Student: A lone tryptophan sits on one of the strands that form this site. The target is small ribosomal subunit protein bS6 from Chloroflexota, and the binder is an antibody Fv, numbered sequentially along each chain.

The target sequence: MRQYELILILQPDLDEETRSGVIERVNTMIIESGGEIIKTDIWGTRQLAYEIQDFREGFYIYMEVSLSPASSTDFSQNLRYIEPIIRYMLIKED

The starting heavy and light chains: VH: EVQLVQSGAEVKKPGESLKISCKGSGYTFAFYYVGWVRQMPGKGLEWMGMILEEVELIYYSEKFKVQVTISADKSISTAYLQWSSLKASDTAMYYCARVKNLRVLALLYWGQGTLVTVSS VL: DIVMTQTPLSLSVTPGQPASISCRSSQSLVNDPGYNKLHWYLQKPGQSPQLLIYEASNRASGVPDRFSGSGSGTDFTLKISRVEAEDVGVYYCMQSLEIPFTFGQGTKVEIK

The predicted pose of the binder on its target:
Amino acid sequence: MRQYELILILQPDLDEETRSGVIERVNTMIIESGGEIIKTDIWGTRQLAYEIQDFREGFYIYMEVSLSPASSTDFSQNLRYIEPIIRYMLIKED
Amino acid sequence: EVQLVQSGAEVKKPGESLKISCKGSGYTFAFYYVGWVRQMPGKGLEWMGMILEEVELIYYSEKFKVQVTISADKSISTAYLQWSSLKASDTAMYYCARVKNLRVLALLYWGQGTLVTVSS
Amino acid sequence: DIVMTQTPLSLSVTPGQPASISCRSSQSLVNDPGYNKLHWYLQKPGQSPQLLIYEASNRASGVPDRFSGSGSGTDFTLKISRVEAEDVGVYYCMQSLEIPFTFGQGTKVEIK
Repeated sequence: MRQYELILILQPDLDEETRSGVIERVNTMIIESGGEIIKTDIWGTRQLAYEIQDFREGFYIYMEVSLSPASSTDFSQNLRYIEPIIRYMLIKED
Repeated sequence: EVQLVQSGAEVKKPGESLKISCKGSGYTFAFYYVGWVRQMPGKGLEWMGMILEEVELIYYSEKFKVQVTISADKSISTAYLQWSSLKASDTAMYYCARVKNLRVLALLYWGQGTLVTVSS
Repeated sequence: DIVMTQTPLSLSVTPGQPASISCRSSQSLVNDPGYNKLHWYLQKPGQSPQLLIYEASNRASGVPDRFSGSGSGTDFTLKISRVEAEDVGVYYCMQSLEIPFTFGQGTKVEIK
């Protein structure tokens, strides 16, 4: 198991129910892969340096997670199927 | 080996534009904050701002927000610091530095510095 | 902005003797998980700054064990157990709790 840092950028105009649902789905994906959520930090809505999918803002979520290296690739690929997520970054912590 | 290599010293006049660069190697450039730090002659260090390109985050110290533009180009692993109109008070050494990681935002790897001299 | 105050601003040390540098912040540097977001740097003459200590007490890779950091909240100390000639330069504390990140004024360490 290795530690990872994850940034998620969600569409900015989601209601809180939808936003919470995305977070819960990501949490479930981590736990079902045998991982662990160490920290979740809601950074909130921020201006984007460049537009993503015609959005000028994004809703940022920072997480620290534990994943096996074997599961991290599948986890990262599966994030692409969560429509409200417009960008993500998963990086192994040194 | 992580390295940050900055562009060479500049001698400019007030009112001129300038763009200095910081090229990173030995790591995935877009995944780490790169910050800019000013050191005026004989003075201490001042944090100017930082950029995390992969997720489109840029932060500025309010002191510098109007005076400079921070940008990056991940295709060539390079961060930039840019002035549209230099003042004599911009004379300083400028360092780029990469953070340790997103949790620990300490400035771990430093460029060699770019001396900018602005005089009439 | 968080103000960082270093004392002393200048320090002259006999080789082999200990040195101690203080850094005080205008507000607590402890984040929600409990980490102290305070870091120490050394700038040797003619060189770029280098990270010595991160998060108050952790030595960066390659930093000799004669350097140690301590403190929490608003009061932090960097200690050098036995000062060597290569330790001369200006020492800075920096906080990374809030933007803008801010440095102390620096402490110049010289060999006597």

Tutor: Bear in mind that every structure and effect on binding here is a computed estimate, plausible perhaps, but unmeasured. I label binder residues heavy or light; all others belong to the target.

Student: True or false: the heavy Glu56→Ala mutant binds less tightly than the starting design.

Tutor: False; it is predicted to bind far more tightly. The starting design has no reliable placement on the target. Now heavy Ala56, in CDR-H2, nestles against the target loop of Leu48, Ala49 and Tyr50, with a hydrogen bond between its backbone and that of Ala49. A methyl group probably fits where a longer, charged side chain cannot. This mutant becomes the incumbent, the design to beat.

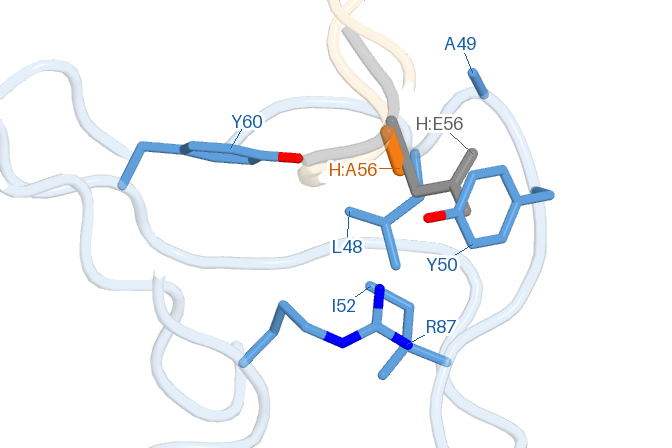
Heavy Glu56→Ala beside target Leu48, Ala49 and Tyr50, with the old side chain gray, the new one orange and target residues blue. Dashes in these pictures mark polar contacts in a single prediction; the text follows the consensus of the predictions, so the two can differ.

Student: Weaker or stronger: the binder with heavy Ala56→Phe?

Tutor: Much weaker, in the prediction. The ring keeps alanine's contacts and also reaches Ile52 and Arg87, while heavy Val55 and heavy Leu57 gain packing. However, heavy Glu53 and heavy Glu54 lose their backbone hydrogen bonds to Tyr50. The added bulk seems to shift CDR-H2, at a cost that extra packing does not repay.

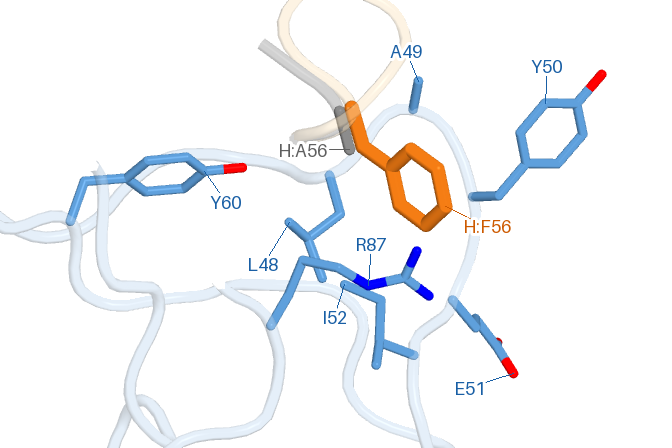
Heavy Ala56→Phe with target Leu48, Ala49, Tyr50, Ile52 and Arg87.

Student: Is heavy Ala56→Met deleterious to binding?

Tutor: Yes, it is predicted to be severely deleterious. Methionine gives up Leu48 and touches Ile52 and Arg87, and the same hydrogen bonds to Tyr50 disappear. Even a flexible side chain apparently needs more room than this spot offers, so alanine stays.

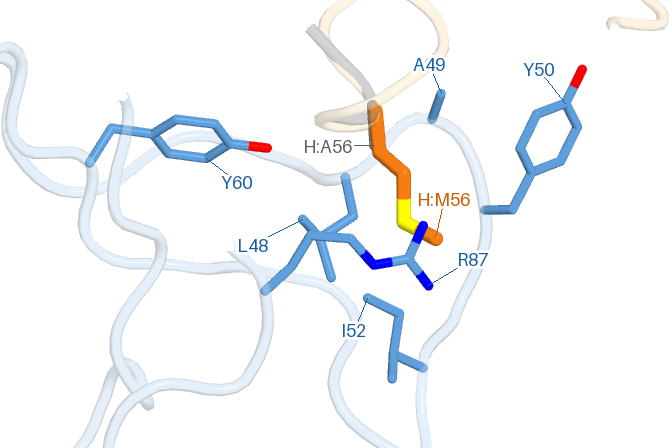
Heavy Ala56→Met among target Leu48, Tyr50, Ile52 and Arg87.

Student: Does heavy Val55→Lys make the binder stick better?

Tutor: No, predicted binding is far worse. Heavy Val55, in CDR-H2, rests on the strand residues Ile7 and Ile9 and makes a backbone hydrogen bond to Tyr60. With lysine, the binder has no dependable docking position, so I cannot describe new contacts. Burying a charge against those isoleucines is a likely obstacle.

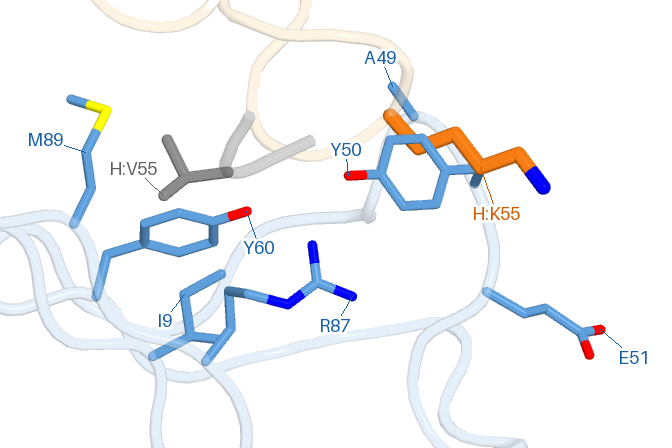
Heavy Val55→Lys, overlaid on the incumbent's pose, near target Ile9, Tyr60 and Met89.

Student: True or false: the heavy Tyr32→Val mutant binds less tightly than the incumbent.

Tutor: True, it is expected to bind less tightly. Heavy Tyr32, in CDR-H1, leans on the strand residue Ile91, whereas valine makes no lasting contact with the target. Valine is hydrophobic but presumably too short to span the gap. Heavy Val55 picks up Met89, which does not rescue the mutant.

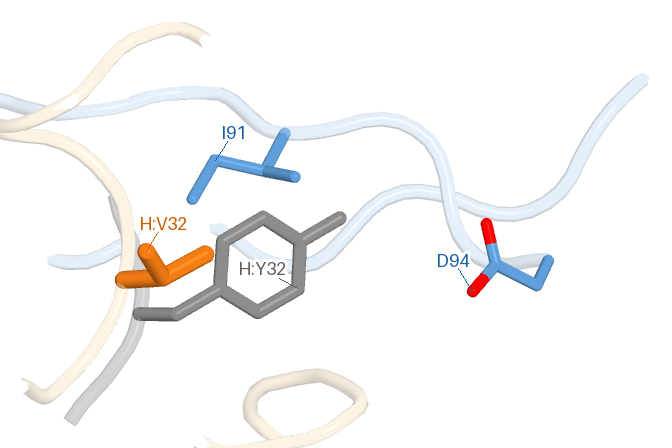
Heavy Tyr32→Val with target Ile91 and Asp94.

Student: Weaker or stronger: the binder with light Pro33→Asp?

Tutor: Stronger, as modelled. Light Pro33, in CDR-L1, simply lies against Lys39. Aspartate keeps that contact and adds a salt bridge to the lysine, and elsewhere heavy Val55 gains contact with Met89. Pairing the opposite charges is the likeliest source of the gain. The incumbent now carries light Asp33 along with heavy Ala56.

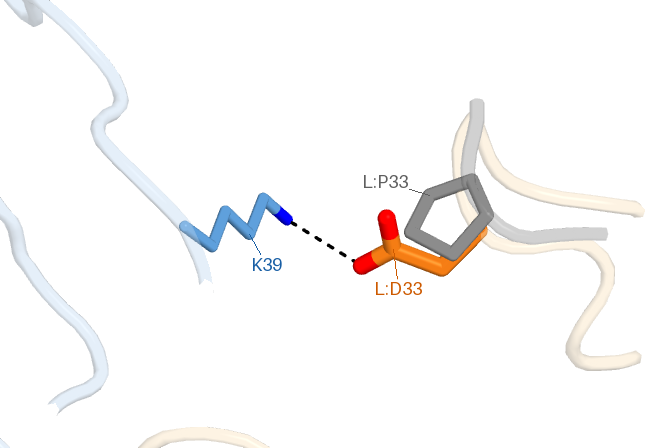
Light Pro33→Asp beside target Lys39.

Student: Is heavy Phe31→Asn deleterious to binding?

Tutor: No, it is predicted to be about neutral. Either side chain at this CDR-H1 position lies against Met89 and Ile91, although the mutant loses the contact between heavy Tyr32 and Ile91. An aromatic ring appears dispensable here. With no clear gain, the incumbent keeps phenylalanine.

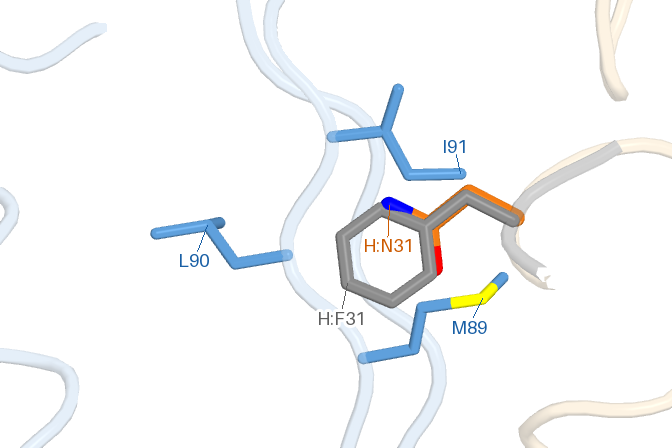
Heavy Phe31→Asn with target Met89, Leu90 and Ile91.

Student: Does heavy Glu54→Asp improve the binder's grip?

Tutor: No, computed binding is far worse. Like glutamate, aspartate makes backbone hydrogen bonds to Tyr50 and Arg87 and touches Met89. The differences lie elsewhere. Heavy Ala56 gains a backbone hydrogen bond to Tyr60, but heavy Tyr59 loses its hydrogen bond to Arg46, and heavy Leu102 loses both its backbone hydrogen bond to Glu5 and its contact with Ile7. Shortening the side chain may change how the whole Fv sits, even with the charge preserved.

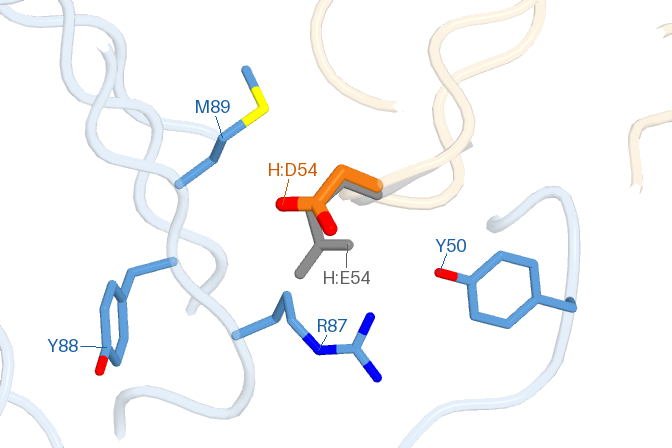
Heavy Glu54→Asp near target Tyr50, Arg87 and Met89.

Student: True or false: heavy Phe31→Val loosens binding relative to the incumbent.

Tutor: False; predicted binding is roughly equal. Valine meets Met89 and Ile91 as phenylalanine does, which again suggests that a smaller side chain can cover this stretch of strand. The incumbent is unchanged.

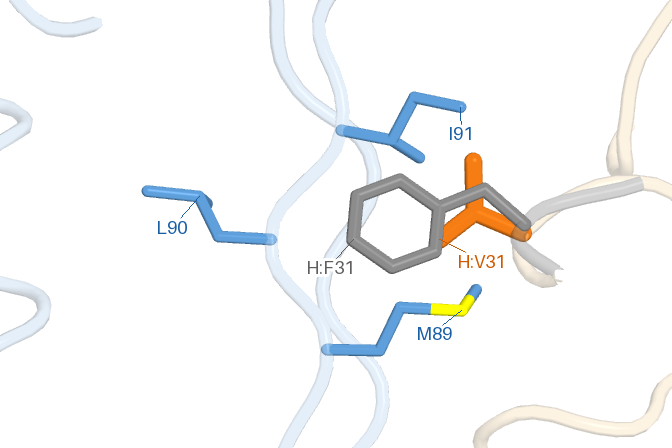
Heavy Phe31→Val alongside target Met89, Leu90 and Ile91.

Student: Weaker or stronger: the binder with heavy Val55→Tyr?

Tutor: Far weaker, by prediction. Valine sits in a hydrophobic patch made of Ile7, Ile9 and Met89, while the tyrosine mutant cannot be placed with any confidence. Since lysine fares similarly, charge is unlikely to be the whole story. Both replacements are longer and have polar tips, and the patch probably suits something compact and nonpolar.

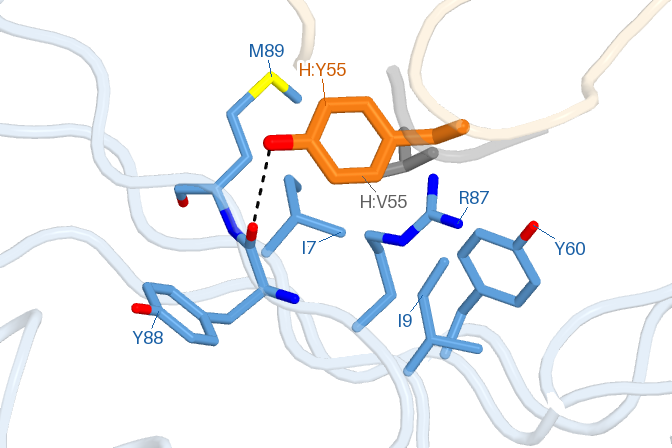
Heavy Val55→Tyr with target Ile7, Ile9, Tyr60 and Met89.

Student: Is heavy Ala56→Val deleterious to binding?

Tutor: Yes, the predicted loss is large. Valine retains alanine's contacts and adds Ile52, yet heavy Glu53 and heavy Glu54 again lose their backbone hydrogen bonds to Tyr50. Even this modest enlargement seems enough to disturb the fit between the loops.

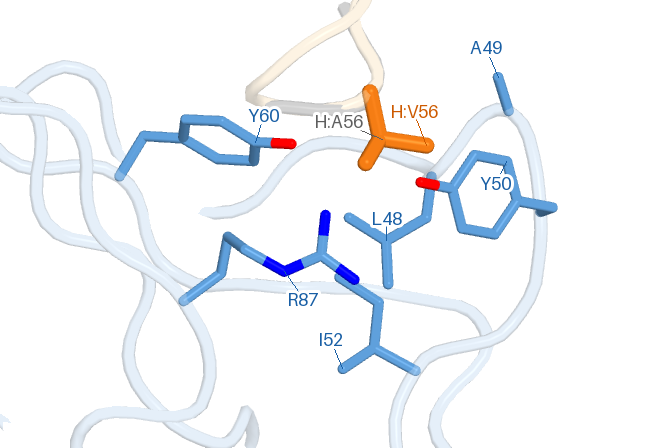
Heavy Ala56→Val beside target Leu48, Ala49, Tyr50 and Ile52.

Student: Does heavy Ala56→Leu make the binder stick better?

Tutor: No, it makes modelled binding worse. Leucine keeps the backbone hydrogen bond with Ala49 but trades packing against that residue for Ile52, and the neighboring hydrogen bonds to Tyr50 are lost. The penalty is smaller than for valine, so it does not simply follow size, and the contacts leave that difference unexplained.

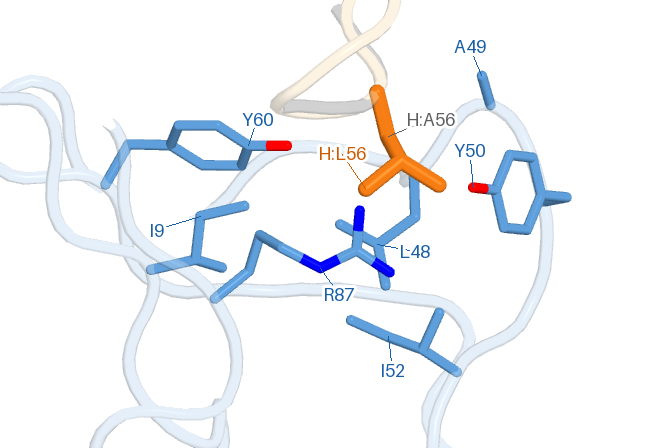
Heavy Ala56→Leu among target Leu48, Ala49, Tyr50 and Ile52.

Student: True or false: the heavy Ala56→Trp mutant binds less tightly than the incumbent.

Tutor: True, and by a wide predicted margin. Tryptophan stops packing against Ala49 and spreads to Ile9, Ile52 and Arg87. Heavy Glu54 gains a salt bridge with Arg87, and heavy Leu57 reaches Arg46. Against that, the hydrogen bonds to Tyr50 vanish again, and heavy Lys74 comes near the similarly charged Arg87. The disturbed loop, perhaps with some repulsion, appears to outweigh the new contacts.

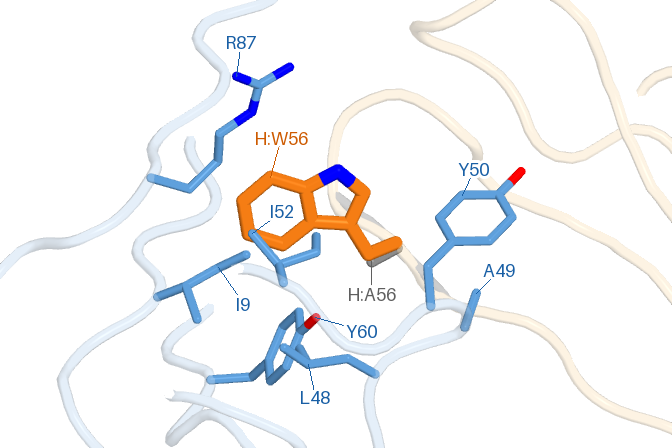
Heavy Ala56→Trp with target Ile9, Tyr50, Ile52 and Arg87.

Student: Weaker or stronger: the binder with heavy Leu102→Ile?

Tutor: Stronger, according to the prediction. Heavy Leu102, in CDR-H3, lies across Glu5, Ile7 and Tyr62, with a backbone hydrogen bond to Glu5. Isoleucine preserves all of that and also reaches Trp43, the lone tryptophan. The side chains are the same size, so moving the branch point probably gives a better match to this partly aromatic surface. Heavy Ile102 joins the incumbent.

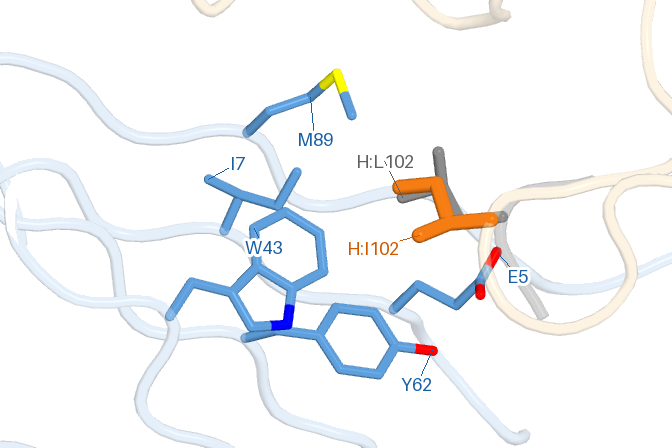
Heavy Leu102→Ile among target Glu5, Ile7, Trp43 and Tyr62.

Student: Is heavy Ala56→Ile deleterious to binding?

Tutor: Yes, it is computed to be deleterious. Isoleucine adds contact with Ile52 but loses the backbone hydrogen bond with Ala49. Heavy Ile58 also leaves Ala49, and heavy Glu53 and heavy Glu54 lose their hydrogen bonds to Tyr50. Crowding is again the natural reading.

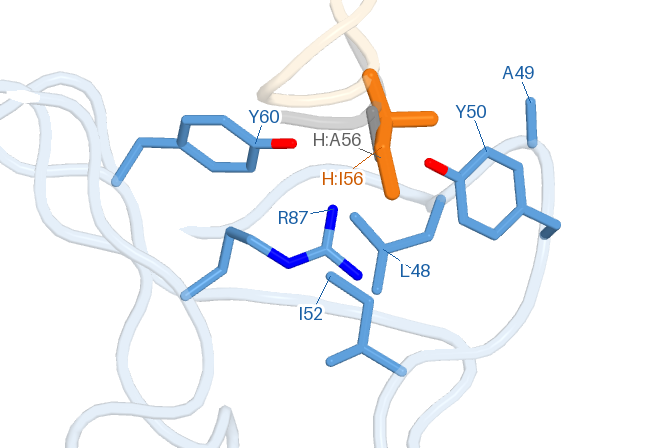
Heavy Ala56→Ile near target Leu48, Ala49, Tyr50 and Ile52.

Student: Does heavy Ala30→Ile help the binder hold the target?

Tutor: No, predicted binding gets worse. Heavy Ala30, in CDR-H1, only grazes Met89, and isoleucine does no more. Meanwhile heavy Tyr32 comes away from Ile91. That may contribute, but the same contact is lost in the neutral heavy Phe31→Asn mutant, so the contacts do not fully explain this result.

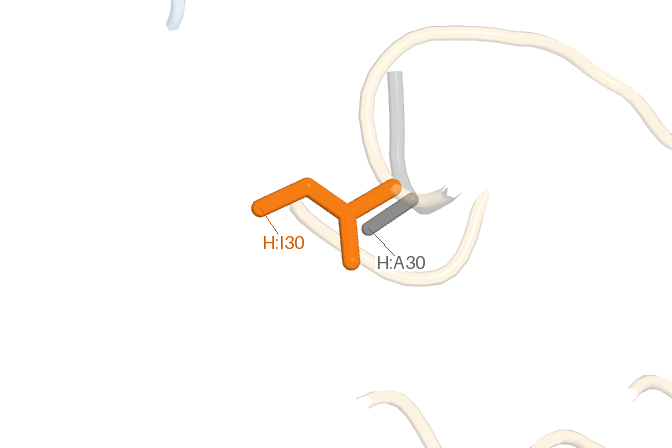
Heavy Ala30→Ile, with no target residue near enough to be drawn.

Student: True or false: the heavy Glu54→Leu mutant binds less tightly than the incumbent.

Tutor: True, its expected binding is weaker. Leucine keeps the backbone hydrogen bonds to Tyr50 and Arg87 and the packing against Met89, so the contacts give no clear cause. Losing a negative charge near Arg87 could matter, although the aspartate mutant suggests that charge alone is insufficient. Glutamate may offer a useful combination of charge and reach, and it stays.

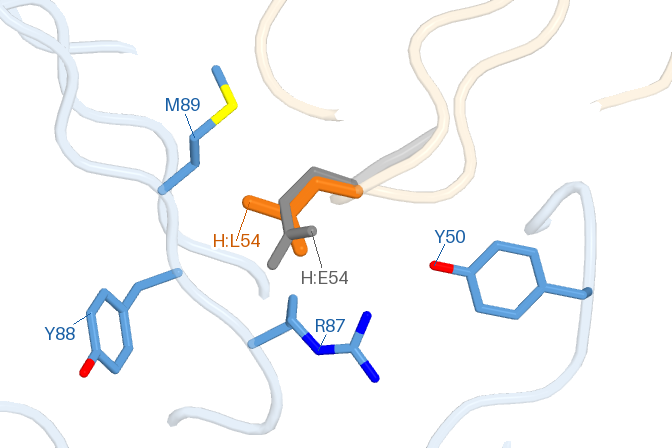
Heavy Glu54→Leu beside target Tyr50, Arg87 and Met89.

Student: Which design ranks highest overall?

Tutor: The one with heavy Glu56→Ala + heavy Leu102→Ile + light Pro33→Asp. It is predicted to bind far better than the starting design, and its interface is modelled with confidence.

Its sequence: VH: EVQLVQSGAEVKKPGESLKISCKGSGYTFAFYYVGWVRQMPGKGLEWMGMILEEVALIYYSEKFKVQVTISADKSISTAYLQWSSLKASDTAMYYCARVKNIRVLALLYWGQGTLVTVSS VL: DIVMTQTPLSLSVTPGQPASISCRSSQSLVNDDGYNKLHWYLQKPGQSPQLLIYEASNRASGVPDRFSGSGSGTDFTLKISRVEAEDVGVYYCMQSLEIPFTFGQGTKVEIK

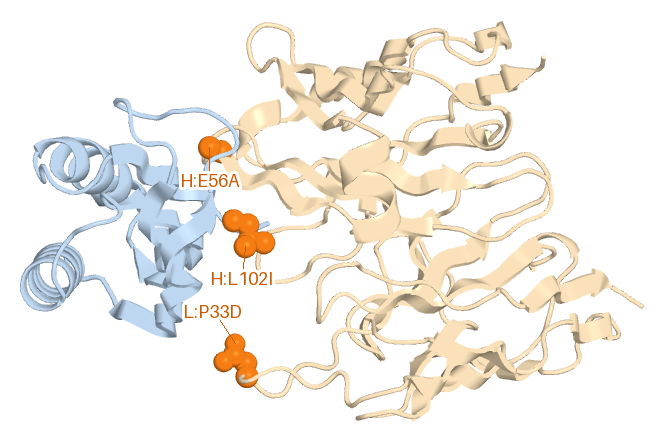
The whole final complex, with the target pale blue, the binder pale orange and the side chains that differ from the start shown as orange spheres.

Student: What does this target want from a binder?

Tutor: The predictions favor a CDR-H2 that fits closely against the target loop from Leu48 to Tyr50. That calls for a small residue at heavy position 56, where alanine beats every alternative tried, a compact hydrophobic valine at heavy 55 over Ile7, Ile9 and Met89, and glutamate at heavy 54.

Across the strands, they favor isoleucine at heavy 102 to reach Trp43, a side chain with tyrosine's reach at heavy 32 to meet Ile91, and an acidic residue at light 33 opposite Lys39. Heavy Arg103 adds a salt bridge with Glu93 and heavy Tyr59 a hydrogen bond to Arg46, though no mutant tests either position. Heavy 31 is permissive, accepting phenylalanine, asparagine or valine.

They disfavor long or polar-tipped side chains at heavy 55, aspartate or leucine at heavy 54, and isoleucine at heavy 30. Most consistently, they disfavor bulk at heavy 56, where extra packing comes at the expense of the backbone hydrogen bonds to Tyr50.